A tyrosine sits amid the helical surface of our target, a DUF2508 domain-containing protein from Eubacteriales, with hydrophobic and charged side chains around it. The binder is a nanobody, numbered sequentially along its chain. All structures and outcomes here come from computation, not experiment.

The target sequence: MEISLNKALNNVVKTSEAKALASERVILLKEIEKVKGELQKAYKNFDYVNDSLMVDYYTYQIKAYETMFEFLIKKAKTMGINEL

The starting nanobody: EVQVVESGGGLVQPGGSLRLSCAASGFSDSFSAQAMAWYRQAPGNQHERVAIITRGLLEFYRDSVKGRFTISRDNAKNTGYLQMNSLKSEDTAVYYCATSKDPAALLRRKGPYWGQGTQVTVSS

That tyrosine is Y43, and the binder's I52 and F60 in CDR2 and L107 in CDR3 all rest against it. Salt bridges link binder R49, R55, D63, D102 and R108 to target D47, E70, K44, K63 and D56, respectively. Each candidate makes swaps in the template, the best nanobody so far.

We begin with F to L at position 60, P to D at 103 and R to L at 108, and the result is a looser predicted binder than the template. The swaps remove a ring lying on target L39, Q40 and Y43 and the charge paired with target D56. No reliable pose emerges, so the blame cannot be divided.

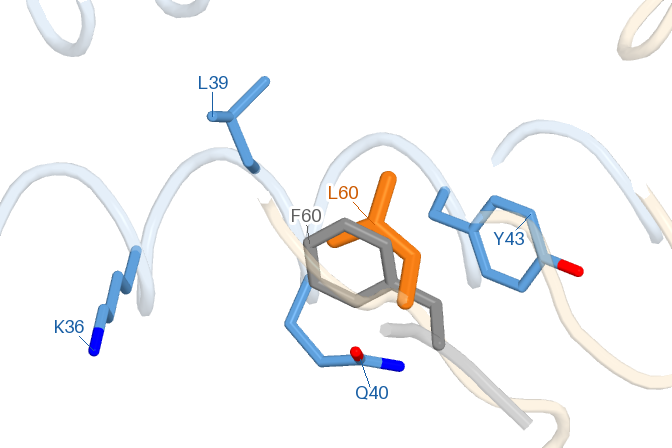
F to L at position 60 beside target K36, L39, Q40 and Y43, with the old side chain gray, the new one orange and target residues blue. The close-ups each come from a single predicted structure, whose polar contacts are dashed; the text goes by what most predictions agree on, which may be fewer bonds.

Next come T to N at position 54, L to W at 107 and R to M at 108, and predicted binding deteriorates. Binder L107 normally nestles against target Y43, F46 and I62. Tryptophan may be too bulky there, and methionine cannot form a salt bridge, but this candidate's placement is too uncertain to check.

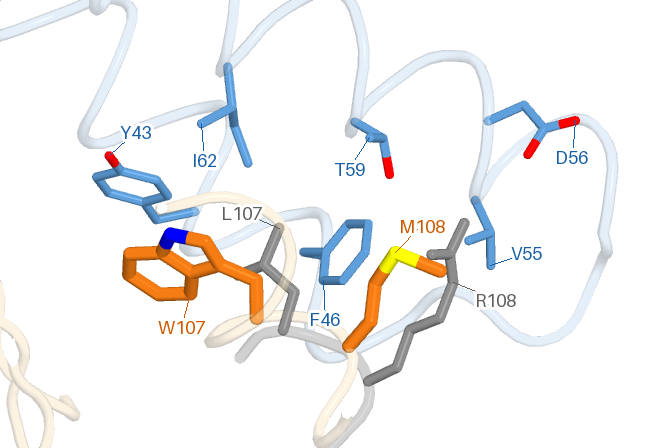
L to W at position 107 and R to M at 108, near target Y43, F46, D56 and I62.

Next to the template, the variant with P to S at position 103 is predicted to bind far better. Proline only grazes target Y43 and E66, whereas serine hydrogen bonds to E66. A small donor suits a carboxylate, which plausibly explains the gain. This candidate becomes the template.

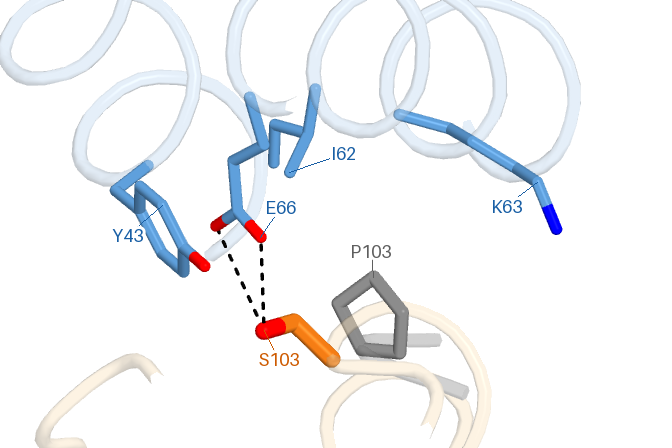
P to S at position 103, with target Y43, I62, K63 and E66.

F to L at position 60, now alone, is predicted to be very detrimental to binding. Leucine still meets target Q40 and Y43 but no longer reaches L39, and binder D63 loses a hydrogen bond to target Y48. Binder L58 picks up the L39 contact, yet that seems a poor substitute for a broad aromatic ring.

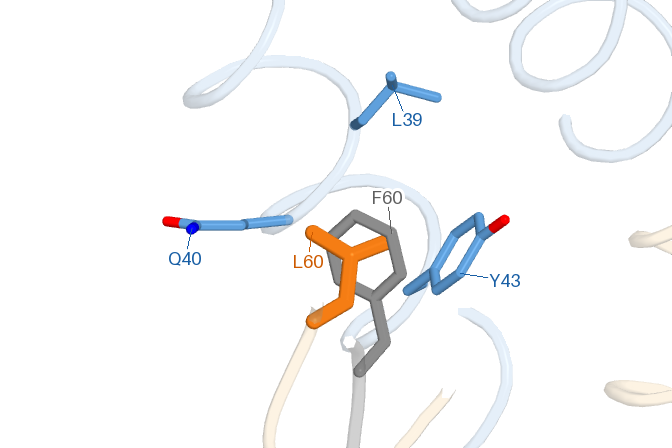
F to L at position 60, with target L39, Q40 and Y43.

For the binder carrying R to T at position 55, G to N at 56 and S to P at 103, modelled association is disfavored relative to the template. The salt bridge to target E70 and the hydrogen bond to target E66 disappear. Asparagine now leans on target F69 and proline on E66, apparently without repaying those polar losses.

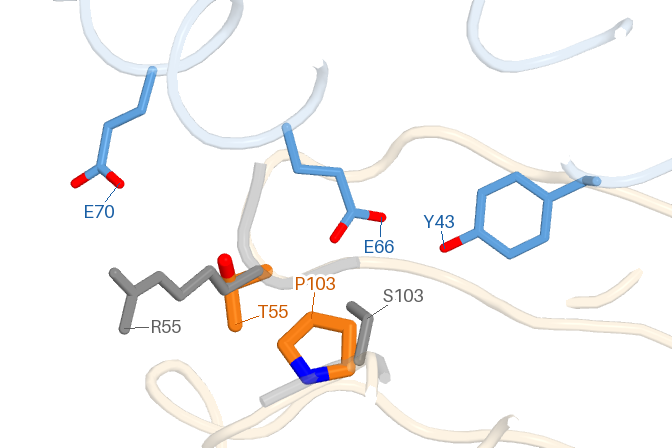
S to P at position 103 and R to T at 55, near target Y43, E66 and E70.

With I to M at position 52, R to Y at 55 and E to N at 59 applied, binding is expected to be greatly reduced. In the template, isoleucine touches target Y43 and arginine pairs with target E70. Disturbing either could hurt, but there is no dependable bound structure to consult.

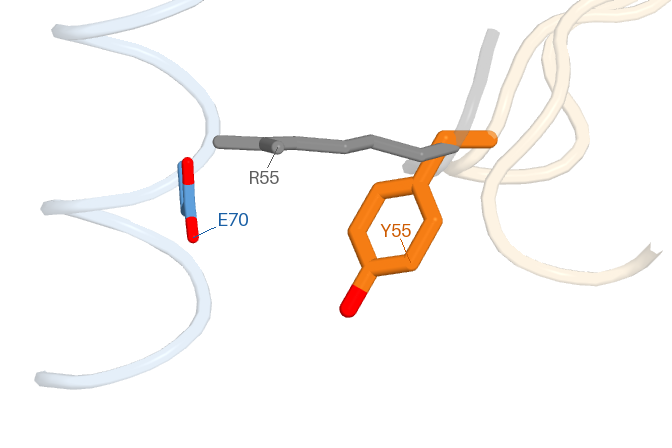
R to Y at position 55, beside target E70.

The next candidate combines R to Y at position 55, F to N at 60 and R to Y at 108, and is a far looser binder in the prediction. Asparagine hydrogen bonds to target Q40 and stays on Y43 but gives up L39. Neither neutral tyrosine can keep arginine's salt bridge, to target E70 or D56, which probably adds to the cost.

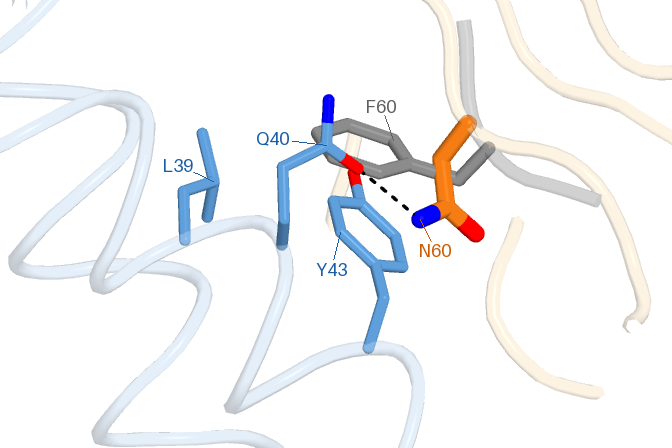
F to N at position 60, among target L39, Q40 and Y43.

Now take F to M at position 60: computed binding deteriorates sharply. Like leucine, methionine keeps target Q40 and Y43 while losing L39, and binder D63 again lets go of target Y48. Being hydrophobic seems insufficient here without the ring's size and flat shape.

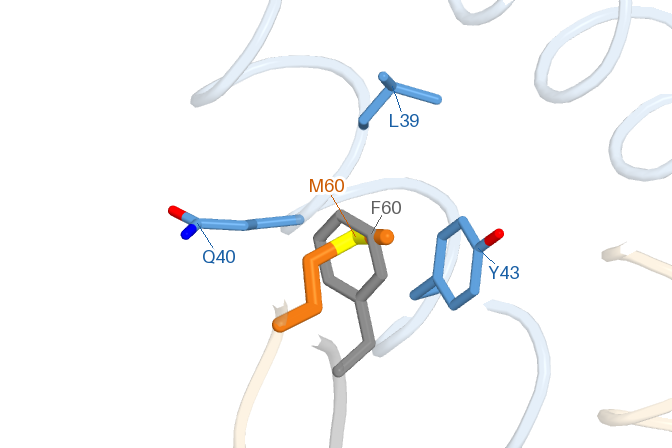
F to M at position 60, with target L39, Q40 and Y43.

Compared with the template, the variant with R to T at position 55, L to F at 58 and R to Y at 108 is predicted to bind worse. The new phenylalanine keeps target K36 and F69 and spreads onto L39, Q40 and Y43, perhaps competing with binder F60, which loses its L39 contact. Meanwhile, the salt bridge to target E70 becomes a hydrogen bond, and the one to D56 vanishes.

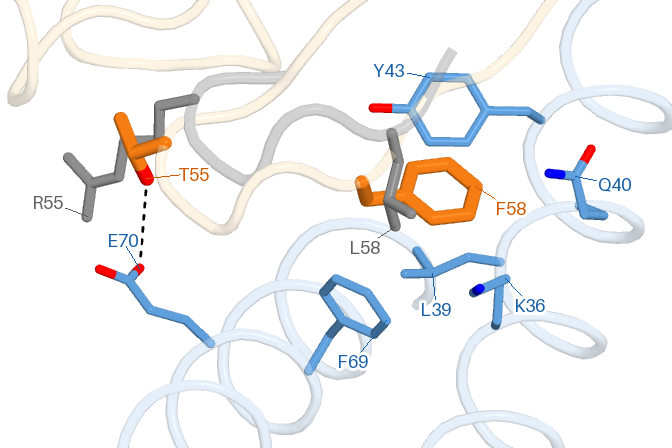
L to F at position 58 and R to T at 55, near target K36, L39, Y43, F69 and E70.

Together, I to L at position 52, F to L at 60 and D to E at 102 are expected to be strongly detrimental to binding. Position 52 slips off target Y43, position 60 retains only Y43, and position 102 loses its salt bridge to target K63. Even conservative swaps change reach and geometry, although the leucine at 60 could explain a large drop by itself.

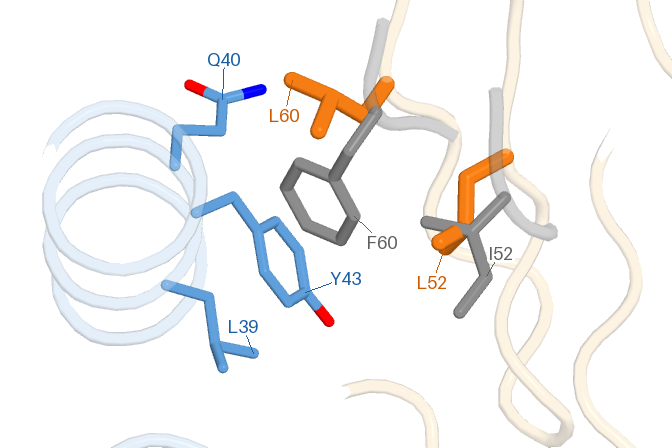
F to L at position 60 and I to L at 52, with target L39, Q40 and Y43.

For the binder carrying I to V at position 52, G to L at 56 and F to M at 60, predicted association is heavily disfavored. Valine stays against target Y43, and leucine adds packing with target F69 and E70. Methionine, however, misses target L39 just as it does alone, and the other swaps do not rescue it.

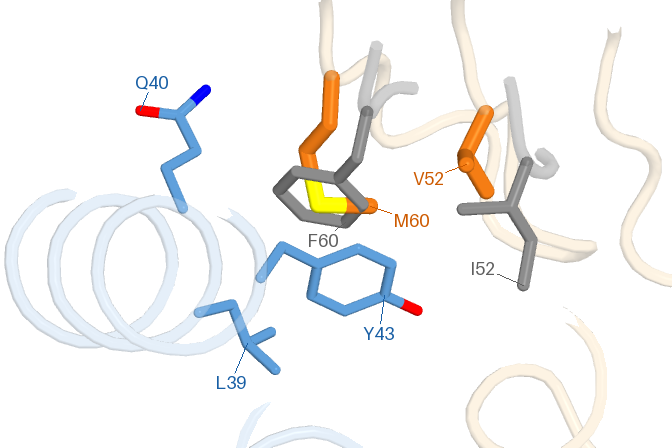
F to M at position 60 and I to V at 52, with target L39, Q40 and Y43.

With R to E at position 55 applied, modelled binding is reduced. Arginine pairs with target E70, while glutamate finds no lasting partner, presumably because the two negative charges repel.

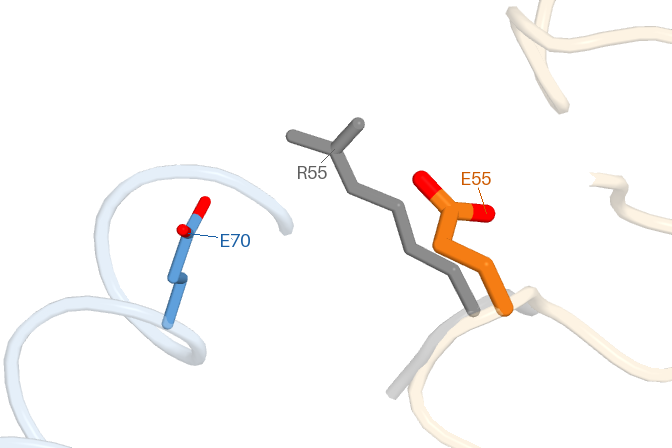
R to E at position 55, beside target E70.

Up next are L to I at position 58, F to S at 60 and L to V at 107, giving a much looser predicted binder. Isoleucine adds contact with target L39, but serine abandons target L39 and Q40, and valine falls short of target I62. New hydrogen bonds involving backbone atoms do not appear to offset the smaller hydrophobic surface.

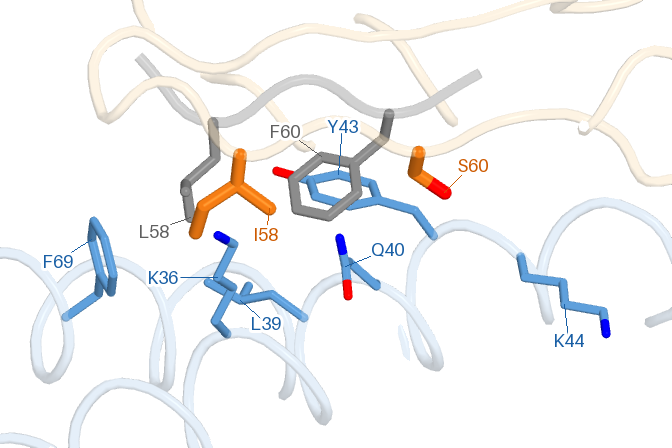
L to I at position 58 and F to S at 60, near target K36, L39, Q40, Y43 and F69.

Turning to L to Y at position 107, predicted binding deteriorates steeply. Tyrosine holds on to target Y43 and F46 but not I62, and the bond from binder D63 to target Y48 breaks. A long ring with a polar tip may fit this hydrophobic patch less comfortably than leucine.

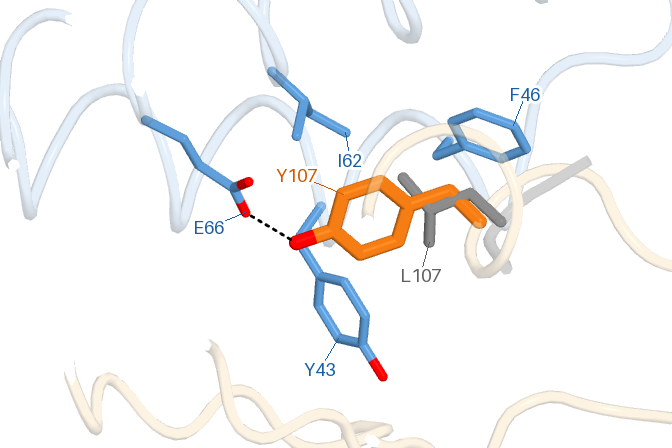
L to Y at position 107, with target Y43, F46, I62 and E66.

Beside the template, the variant with G to I at position 56 is computed to bind far worse. Glycine merely brushes target F69, whereas isoleucine presses against F69 and E70, so the local contacts do not explain the drop. The loop may need glycine's backbone freedom, and binder D63 also loses its bond to target Y48.

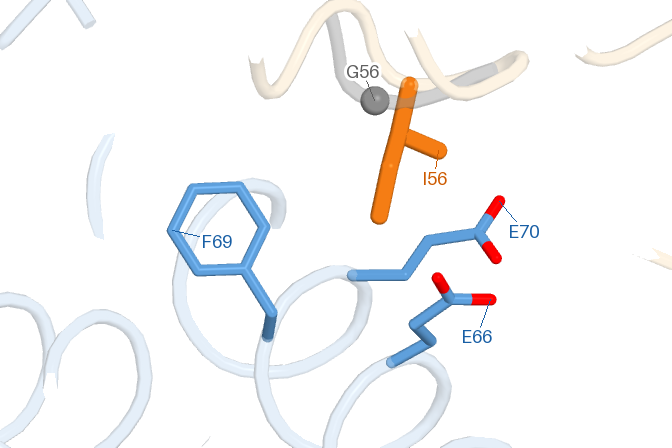
G to I at position 56, near target E66, F69 and E70.

D to S at position 102 is predicted to be detrimental to binding. Aspartate forms a salt bridge with target K63, which neutral serine hardly reaches. The missing charge pair is the likely cause.

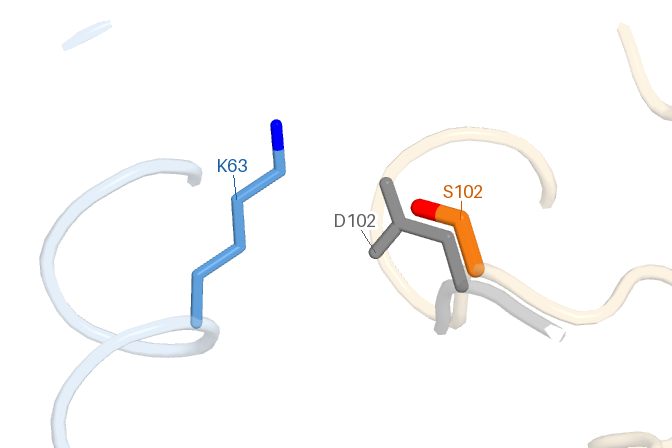
D to S at position 102, beside target K63.

For the binder carrying A to N at position 33, A to P at 35 and A to V at 104, predicted association is favored over the template. Valine settles against target T59 and K63, where alanine only skims T59. Binder S103 gains a hydrogen bond to target Y43 and binder R108 one to target T59, though binder R55 comes near the like-charged target K63. Neither CDR1 position makes steady contact before or after, but they could shape the loops, so valine cannot take sole credit. All three swaps are kept.

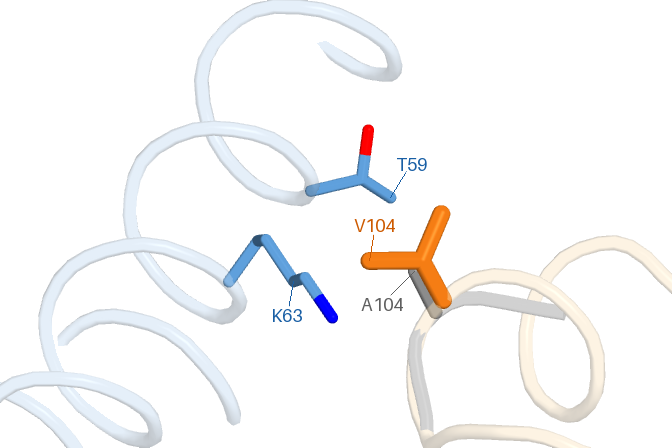
A to V at position 104, with target T59 and K63.

That candidate is the best overall, combining N33, P35, S103 and V104, and it is predicted to bind far better than the starting nanobody.

Its sequence: EVQVVESGGGLVQPGGSLRLSCAASGFSDSFSNQPMAWYRQAPGNQHERVAIITRGLLEFYRDSVKGRFTISRDNAKNTGYLQMNSLKSEDTAVYYCATSKDSVALLRRKGPYWGQGTQVTVSS

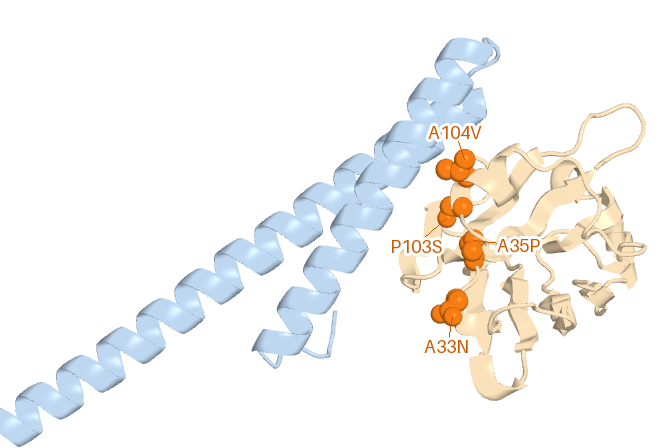
The whole final complex, with the target pale blue, the binder pale orange and side chains that differ from the start as orange spheres.

So what does this target want? The predictions favor well-fitted hydrophobic side chains around its Y43: phenylalanine at binder position 60, reaching across to target L39, and leucine at 107, with I52 alongside. They favor a small hydrogen bond donor at binder position 103, facing target E66, and complementary charges, with binder R55 opposite target E70 and binder D102 opposite target K63. Arginine at 108 and valine at 104 also belong to the favored interface, though neither position is tested alone.

The predictions argue against replacing the ring at 60 with a smaller or more flexible side chain, putting an aromatic at 107, adding bulk at G56 or breaking those charge pairs. Many poorer candidates also lose the hydrogen bond from binder D63 to target Y48, so it is worth checking after any swap. Extra packing in one spot is no promise of better predicted binding when contacts elsewhere give way.